Variants of a minibinder against a DUF427 domain-containing protein

The target was a DUF427 domain-containing protein from Sordariomycetes.

Target sequence: MADASSLATNGPIKQEPTNRRVRALLGGQWIFDTLDAVYVWEHKYYPVYYVPVAAVLAGPGKLDKNDGPTDNGVVLATLQSNSKAATVTIFEAGPLAGLAKVASETLEWYAEDEKLLGSHPKDPYTRIECLPSSRPVRIELGGTVLAESRNSIFLHETNLRTRYYLSPTSVKDWSVLKPSETTSFCPYKGQARYYHVVLPDGREVKDGVWYYPFPTLESAVIQSRLSFYNEKFDVFVDGVKE

Starting binder sequence: MKRIAAKDGVVTLPNGDAFFVPEEYAELDDLSDDAYDQIEEIVEEFRNNGLSPEMAMQMVMDVLEEA

Backbone model:
Amino acid sequence: MADASSLATNGPIKQEPTNRRVRALLGGQWIFDTLDAVYVWEHKYYPVYYVPVAAVLAGPGKLDKNDGPTDNGVVLATLQSNSKAATVTIFEAGPLAGLAKVASETLEWYAEDEKLLGSHPKDPYTRIECLPSSRPVRIELGGTVLAESRNSIFLHETNLRTRYYLSPTSVKDWSVLKPSETTSFCPYKGQARYYHVVLPDGREVKDGVWYYPFPTLESAVIQSRLSFYNEKFDVFVDGVKE
Amino acid sequence: MKRIAAKDGVVTLPNGDAFFVPEEYAELDDLSDDAYDQIEEIVEEFRNNGLSPEMAMQMVMDVLEEA
Repeated sequence: MADASSLATNGPIKQEPTNRRVRALLGGQWIFDTLDAVYVWEHKYYPVYYVPVAAVLAGPGKLDKNDGPTDNGVVLATLQSNSKAATVTIFEAGPLAGLAKVASETLEWYAEDEKLLGSHPKDPYTRIECLPSSRPVRIELGGTVLAESRNSIFLHETNLRTRYYLSPTSVKDWSVLKPSETTSFCPYKGQARYYHVVLPDGREVKDGVWYYPFPTLESAVIQSRLSFYNEKFDVFVDGVKE
Repeated sequence: MKRIAAKDGVVTLPNGDAFFVPEEYAELDDLSDDAYDQIEEIVEEFRNNGLSPEMAMQMVMDVLEEA
């Protein structure tokens, strides 16, 4: 309620029409299908979809209001679709008036006919460039060279530092890379998997290395290449530490 | 109870989750409860909702710089 109350009073960082068809499945049913979805930046990092309340009401889900409206027009509701439910925050006043945020762990979002990875859309202002590079890249930890390549992919992502994706053949000693159970998702790249680095002297960097075994099409060139956190390793490009 | 400071660029939260921060932020025992709550929320989002490693690191670094 506090985040929704702040959004209702102060508004989001920004919002804009998507110009995409946005639909969602809940409990195997399309609970809304709209051309009028809105990107809403609740914070500076990435947008979420808001949909017209009318689109939710037009769908097959059963919407039960639970609380509100507050003085600033926030209504909390539950949307039931078969055996699944979603939380719905409805804005009746303020900059988001007429819109709803629909959230559930089992909600499957579609933009046009593409299923989204994870729970938030791609930012329309984020660009990713995957550029092959012959510039030498060397990764060290405490003076030990872990990887070295003249055939890496430099990935440039809007508002993020450059990340270097190195072929598995660039690794000097695979025995120091230990598989991790950690996974994460990126809407632009797919599911990431991780390695720990454990040196013979006992030094350890947990989840210091990630890779995308099955990247999205737009990031396909980084498939299974390793990226080492610049923040935790000594990363040299053209022999200069970054 | 004071939280254990980050060592070797790893922060361990009260719930046992660990993630990377630069070594210059090695002393986290002076973080406000609000900063810890924000980091815990970022870690939860990372594990549940598909934040990239790059974005999660940026979000944590932003919280640490404001603290």

All structures and binding outcomes described here were predicted by computer, and none was measured.

1. P53F was made in the starting design, which served as the first template, the best design so far. Binder P53, in helix 2, had rested against target Y194, W210 and Y229. The mutation was predicted to be detrimental to binding, and the template was kept. The variant could not be placed reliably on the target, so its contacts were unknown. A compact proline may fit among these three aromatic rings where a phenylalanine has too little room.

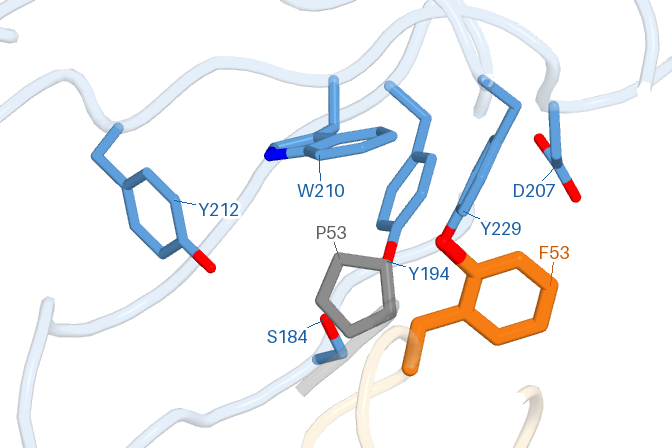
Binder mutation P53F near target Y194, W210 and Y229, with the old side chain in gray, the new one in orange and target residues in blue. Dashes in these pictures mark polar contacts in a single prediction; the text goes by what most predictions agree on, which may be fewer bonds.

2. Q58E put a negative charge in helix 2, where the binder's glutamine had touched target L160. The variant was predicted to engage the target about as tightly as the template did, and was not adopted. E58 still lay against target L160, probably because glutamate has nearly the same length and shape as glutamine.

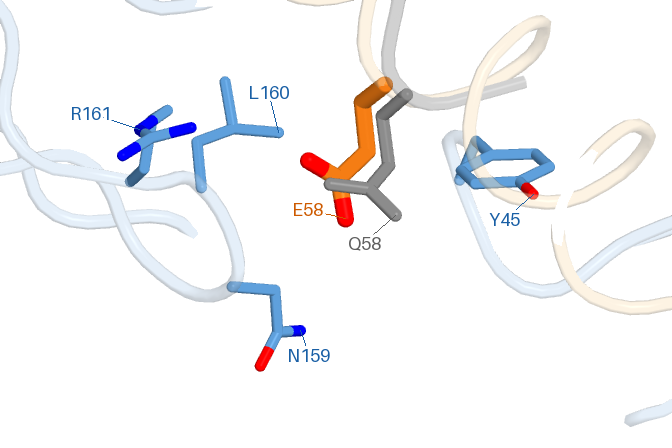
Binder mutation Q58E with target Y45, N159, L160 and R161.

3. S52R changed the loop residue just before helix 2. The serine had contacted target C186 and shared a backbone hydrogen bond with target F185. The mutation produced weaker predicted binding and was discarded. No dependable bound structure emerged. Where two backbones approach so closely, there may be little space for an arginine.

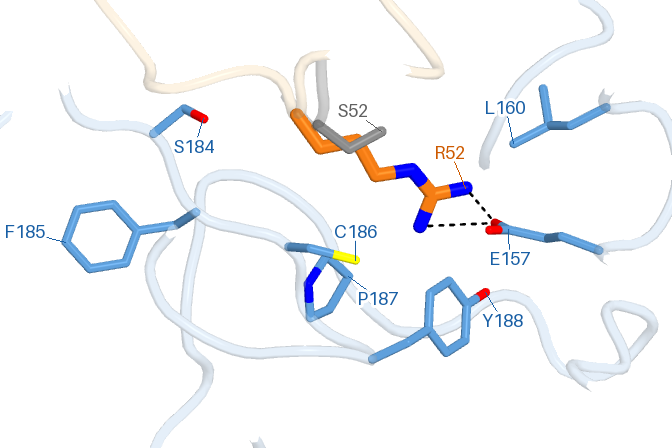
Binder mutation S52R with target S184, F185, C186 and P187.

4. A18Y enlarged a residue in strand 2 that had made no consistent contact with the target. The variant was predicted to stick to the target better than the template, and replaced it. Y18 formed a hydrogen bond to target T182, suggesting that tyrosine spanned a gap that alanine could not. Elsewhere, binder E45 gained a hydrogen bond to target H120 and binder M59 met target Y46, while binder S52 lost its backbone bond to target F185.

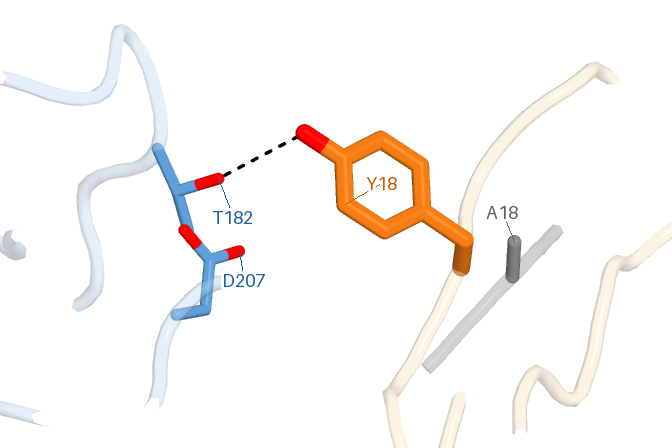
Binder mutation A18Y near target T182 and D207, with the old binder superimposed on the new pose.

5. Q58M exchanged the helix 2 amide beside target L160 for a flexible, nonpolar side chain. The computed verdict was an impaired binder, so the template stood. M58 touched both Y45 and L160 of the target, but binder M55 lost its own contact with L160. Hydrogen bonds from binder E45 to target H120 and from binder L51 to target F185 also disappeared. The added packing may have come at the expense of the surrounding fit.

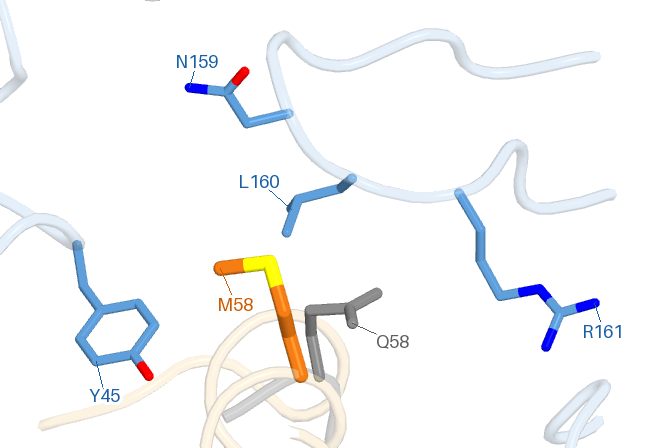
Binder mutation Q58M with target Y45, N159, L160 and R161.

6. N48Y placed an aromatic ring in helix 1, where asparagine had only grazed target E105. For predicted binding the mutation was neutral, and it was not retained. Y48 merely brushed target E105 and F185, while the backbone of binder G50 gained a hydrogen bond to target H120. The ring apparently found little surface to bury.

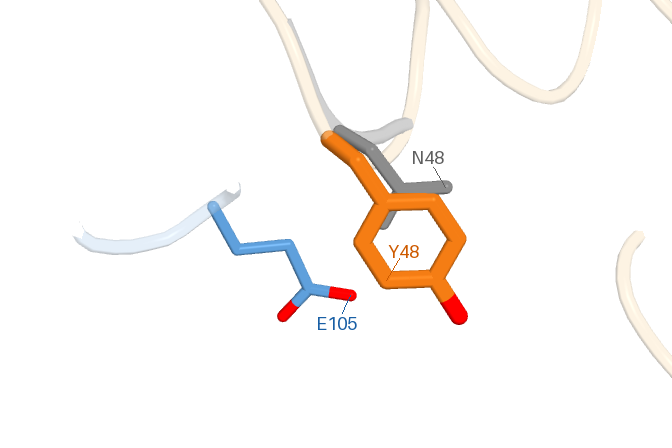
Binder mutation N48Y beside target E105.

7. F20L replaced a phenylalanine in strand 2 that had leaned on target K206 and K232. The variant was predicted to engage the target far more tightly than the template did, and became the new template. L20 kept both lysine contacts and added target D207 and Y229. Binder E23 formed a backbone hydrogen bond with target E231, which lost its contact with binder P22, and the backbone of binder G50 bonded to target H120. The smaller side chain probably let the strand and the following loop settle closer to the target.

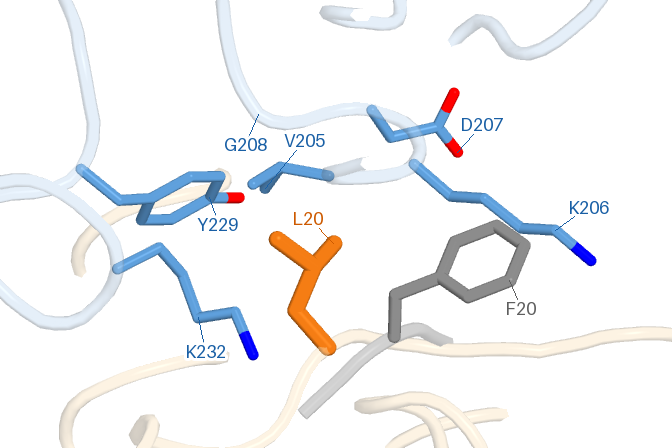
Binder mutation F20L with target K206, D207, Y229 and K232.

8. S52V/M55Y/M59L altered the loop serine next to target C186 and two methionines in helix 2. Binder M55 had contacted target Y45 and L160, and binder M59 target Y45 and Y46. Together the mutations produced far weaker predicted binding, and all were dropped. The bound arrangement was too uncertain to interpret. Branched or bulky residues may fit this surface less readily than serine and pliable methionine, but no single mutation could be blamed.

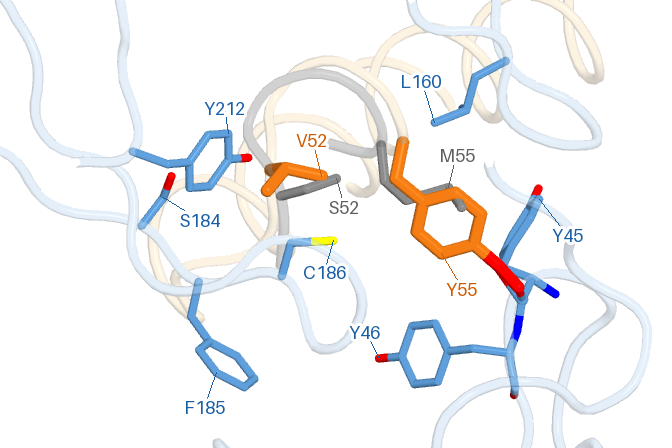
Binder mutations S52V and M55Y with target Y45, Y46, L160 and C186.

9. G9P changed a loop glycine that had made only glancing contact with target K232. The variant was predicted to stick to the target far worse than the template, and was set aside. P9 lay against target K232, but hydrogen bonds were lost between binder Y18 and target T182 and between binder G50 and target H120. Proline restricts the backbone and may have excluded a loop shape that glycine allowed.

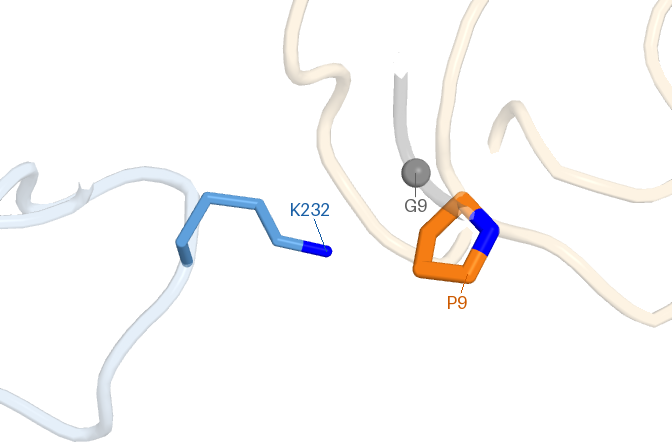
Binder mutation G9P beside target K232.

10. Q58I put a branched, nonpolar residue in place of the helix 2 glutamine adjoining target L160. The prediction was an impaired binder, and glutamine stayed. Like methionine, I58 reached target Y45 as well as L160. Since glutamate had been tolerated, the position seemed to prefer a polar tip, perhaps because that tip remained in water. The contacts alone did not explain the loss.

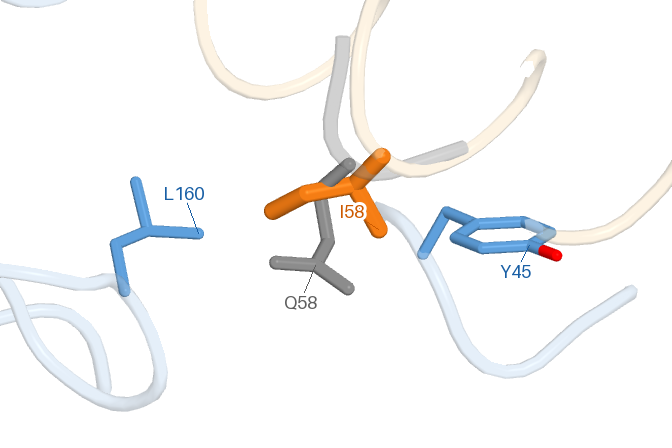
Binder mutation Q58I with target Y45 and L160.

11. L20P/E41I/E45D combined one mutation in strand 2 with two in helix 1. Binder L20 had contacted target K206, D207, Y229 and K232. Binder E41 had skimmed target M1, while binder E45 had rested on that methionine and hydrogen-bonded to target H120. The combination was predicted to be beneficial for binding, and all three mutations entered the template. P20 retained target D207 and Y229, I41 remained peripheral, and D45 hydrogen-bonded to both Y46 and H120 of the target. New hydrogen bonds joined binder G9 to target K232 and binder N48 to target E105, although those from binder Y18 to target D207 and binder G50 to target H120 were lost. Shorter side chains at 20 and 45 may have allowed a closer fit, but their effects were not separated.

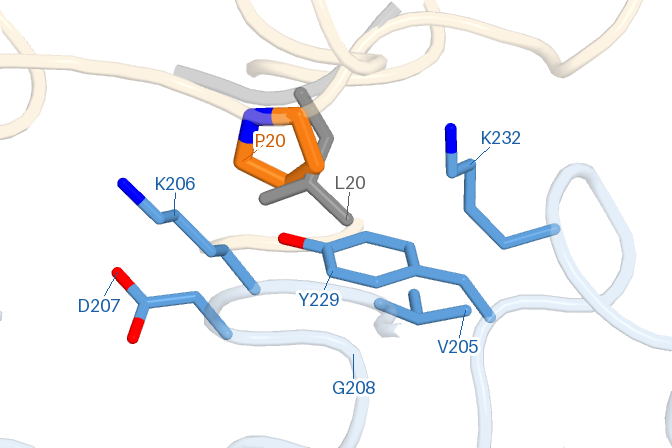
Binder mutation L20P with target K206, D207, Y229 and K232.

12. F46Q/N49G/L51S changed the end of helix 1 and the next loop. Binder F46 had covered target T182, S184 and Y194. Binder N49 and L51 had touched target H120 and Y46 and shared backbone hydrogen bonds with target S119 and F185, respectively. The variant was predicted to engage the target less tightly than the template did, and was not kept. Q46 touched target S184 and hydrogen-bonded to target Y194, and G49 held on to target S119, but S51 scarcely reached the target. New polar contacts apparently did not compensate for the removal of two hydrophobic side chains.

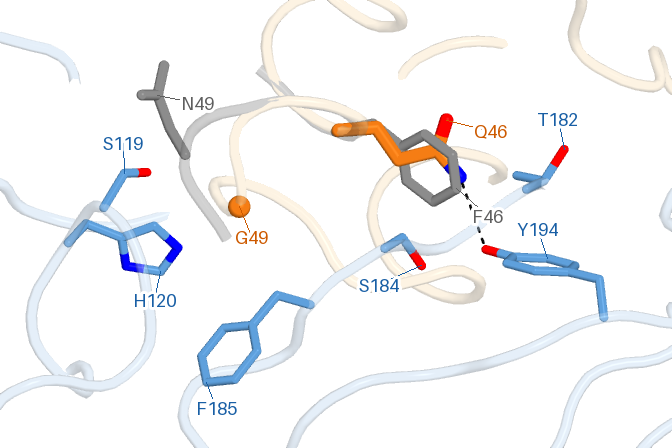
Binder mutations N49G and F46Q with target S119, H120, S184 and Y194.

13. N49G alone removed the helix 1 side chain that had touched target H120, at a position whose backbone had bonded to target S119. It left predicted binding essentially unaltered, and the template was unchanged. The G49 backbone paired with target F185 instead. Binder D45 traded its hydrogen bonds to target Y46 and H120 for one to target S119, and binder R47 gained a salt bridge with target D207. This polar network seemed able to rearrange at little cost, which pointed to F46Q, L51S or both as the likely cause of the preceding loss.

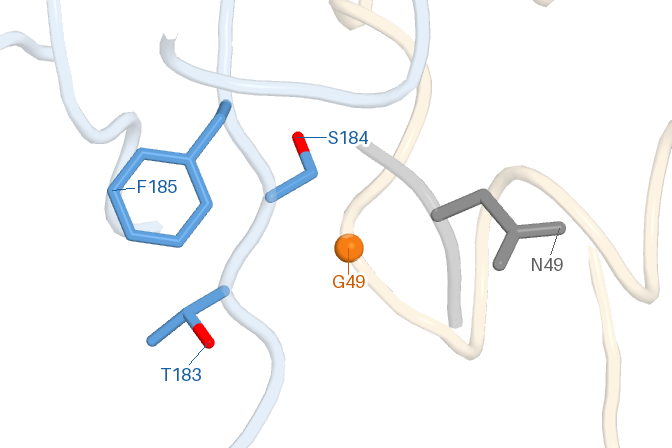
Binder mutation N49G near target T183, S184 and F185, with the old binder superimposed on the new pose.

14. E54Y replaced a glutamate in helix 2 that had formed a salt bridge with target K189 and a hydrogen bond to target Y165. It had also lain against target R163 and W210, close to the like charge of target E157. The variant was predicted to stick to the target far worse than the template, and was rejected. Y54 preserved the packing but made neither polar bond, suggesting that the site needed the carboxylate, although the ring's bulk could also have mattered.

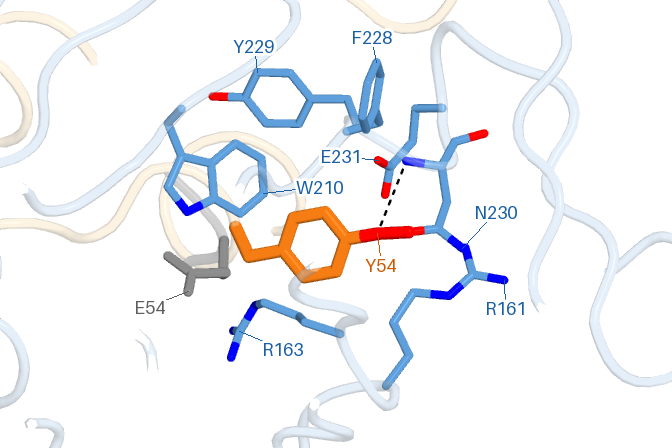
Binder mutation E54Y with target R163, W210 and Y229.

15. E54L put a smaller, nonpolar residue in place of the same glutamate, the partner of target K189 and Y165. The computed verdict was a greatly impaired binder, and E54 was retained. L54 touched target L160 and R163 but lacked both polar bonds, and binder N48 lost its contacts with target E105. As two quite different uncharged residues had both fared badly, the missing carboxylate was a likelier cause than bulk. Its bonds appeared to outweigh any repulsion from target E157.

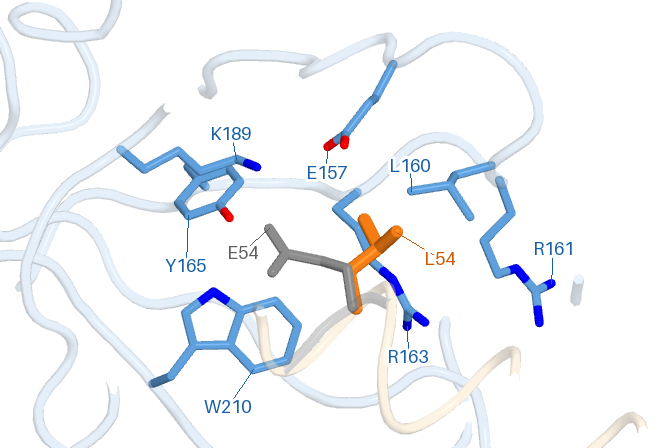
Binder mutation E54L with target E157, L160, R163, Y165 and K189.

16. Q38N shortened a helix 1 side chain that had hardly met target M1. The mutation was predicted to be neutral for binding and was not carried forward. N38 made the same marginal contact, as might be expected of a conservative change at the rim of an interface.

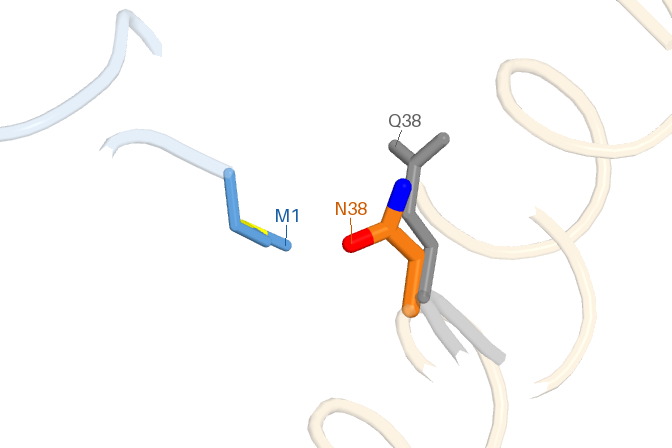
Binder mutation Q38N beside target M1.

17. F19D introduced a charge into strand 2, where phenylalanine had only lightly touched target Y229. The variant was predicted to engage the target far less tightly than the template did, and was discarded. D19 just grazed target K232. Binder G9 lost its hydrogen bond to that lysine, and binder V10 and Y18 came away from target K206, despite some new contacts around the start of helix 2. F19 may have supported the binder's own fold and so positioned its neighbors.

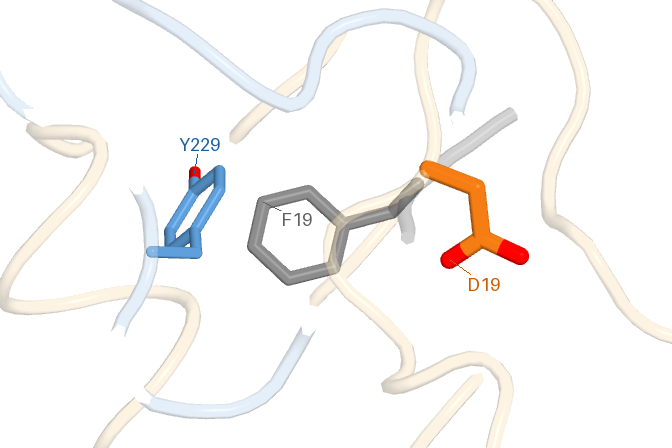
Binder mutation F19D beside target Y229.

18. G9Q/P20Y/D45N altered a loop, strand 2 and helix 1. The backbone of binder G9 had bonded to target K232, binder P20 had rested on target D207 and Y229, and binder D45 had hydrogen-bonded to target Y46 and H120. The combination produced far weaker predicted binding, and the template stood. Neither Q9 nor N45 made a lasting contact, and Y20 lay against target K232 instead of the proline's partners. The result agreed with a preference for glycine at 9 and a compact residue at 20, though it isolated neither.

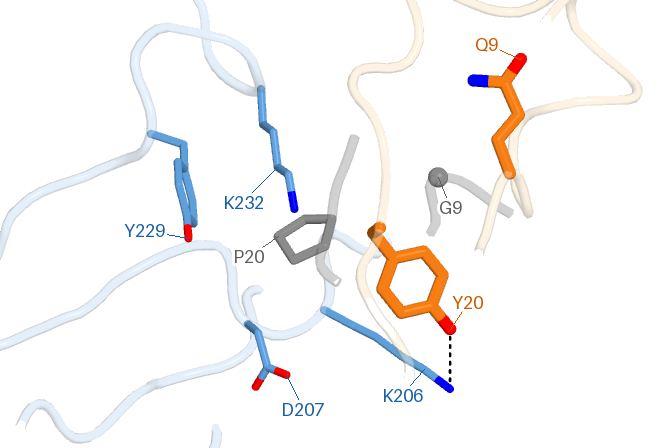
Binder mutations P20Y and G9Q with target K206, D207, Y229 and K232.

The best design overall was variant 11, which carried A18Y/F20P/E41I/E45D relative to the start and was predicted to bind far better, with a confidently modelled interface.

Final binder sequence: MKRIAAKDGVVTLPNGDYFPVPEEYAELDDLSDDAYDQIEIIVEDFRNNGLSPEMAMQMVMDVLEEA

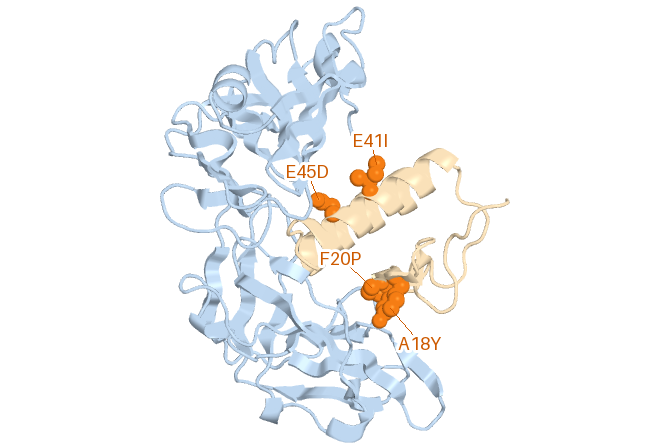
The final complex, with the target in pale blue, the binder in pale orange and the side chains that differ from the start as orange spheres.

Against this target, the predictions favored a binder with glutamate at 54 to meet target K189 and Y165, proline at 53 among target Y194, W210 and Y229, and a small serine at 52. Binder position 58 did best with glutamine or glutamate. Hydrophobic binder residues F46, L51, M55 and M59 also appeared worth keeping, though they were changed only in groups.

Along binder strand 2, the predictions favored tyrosine at 18 beside target K206 and D207, phenylalanine at 19, and a compact nonpolar residue at 20 against target D207 and Y229, with glycine at 9 in the nearby loop. Leucine at 20 helped on its own, whereas proline there and aspartate at 45 were supported only as part of a combination. The predictions argued against bulky residues at binder positions 52 and 53, aromatic rings at 20, uncharged residues at 54, nonpolar ones at 58, aspartate at 19 and proline at 9.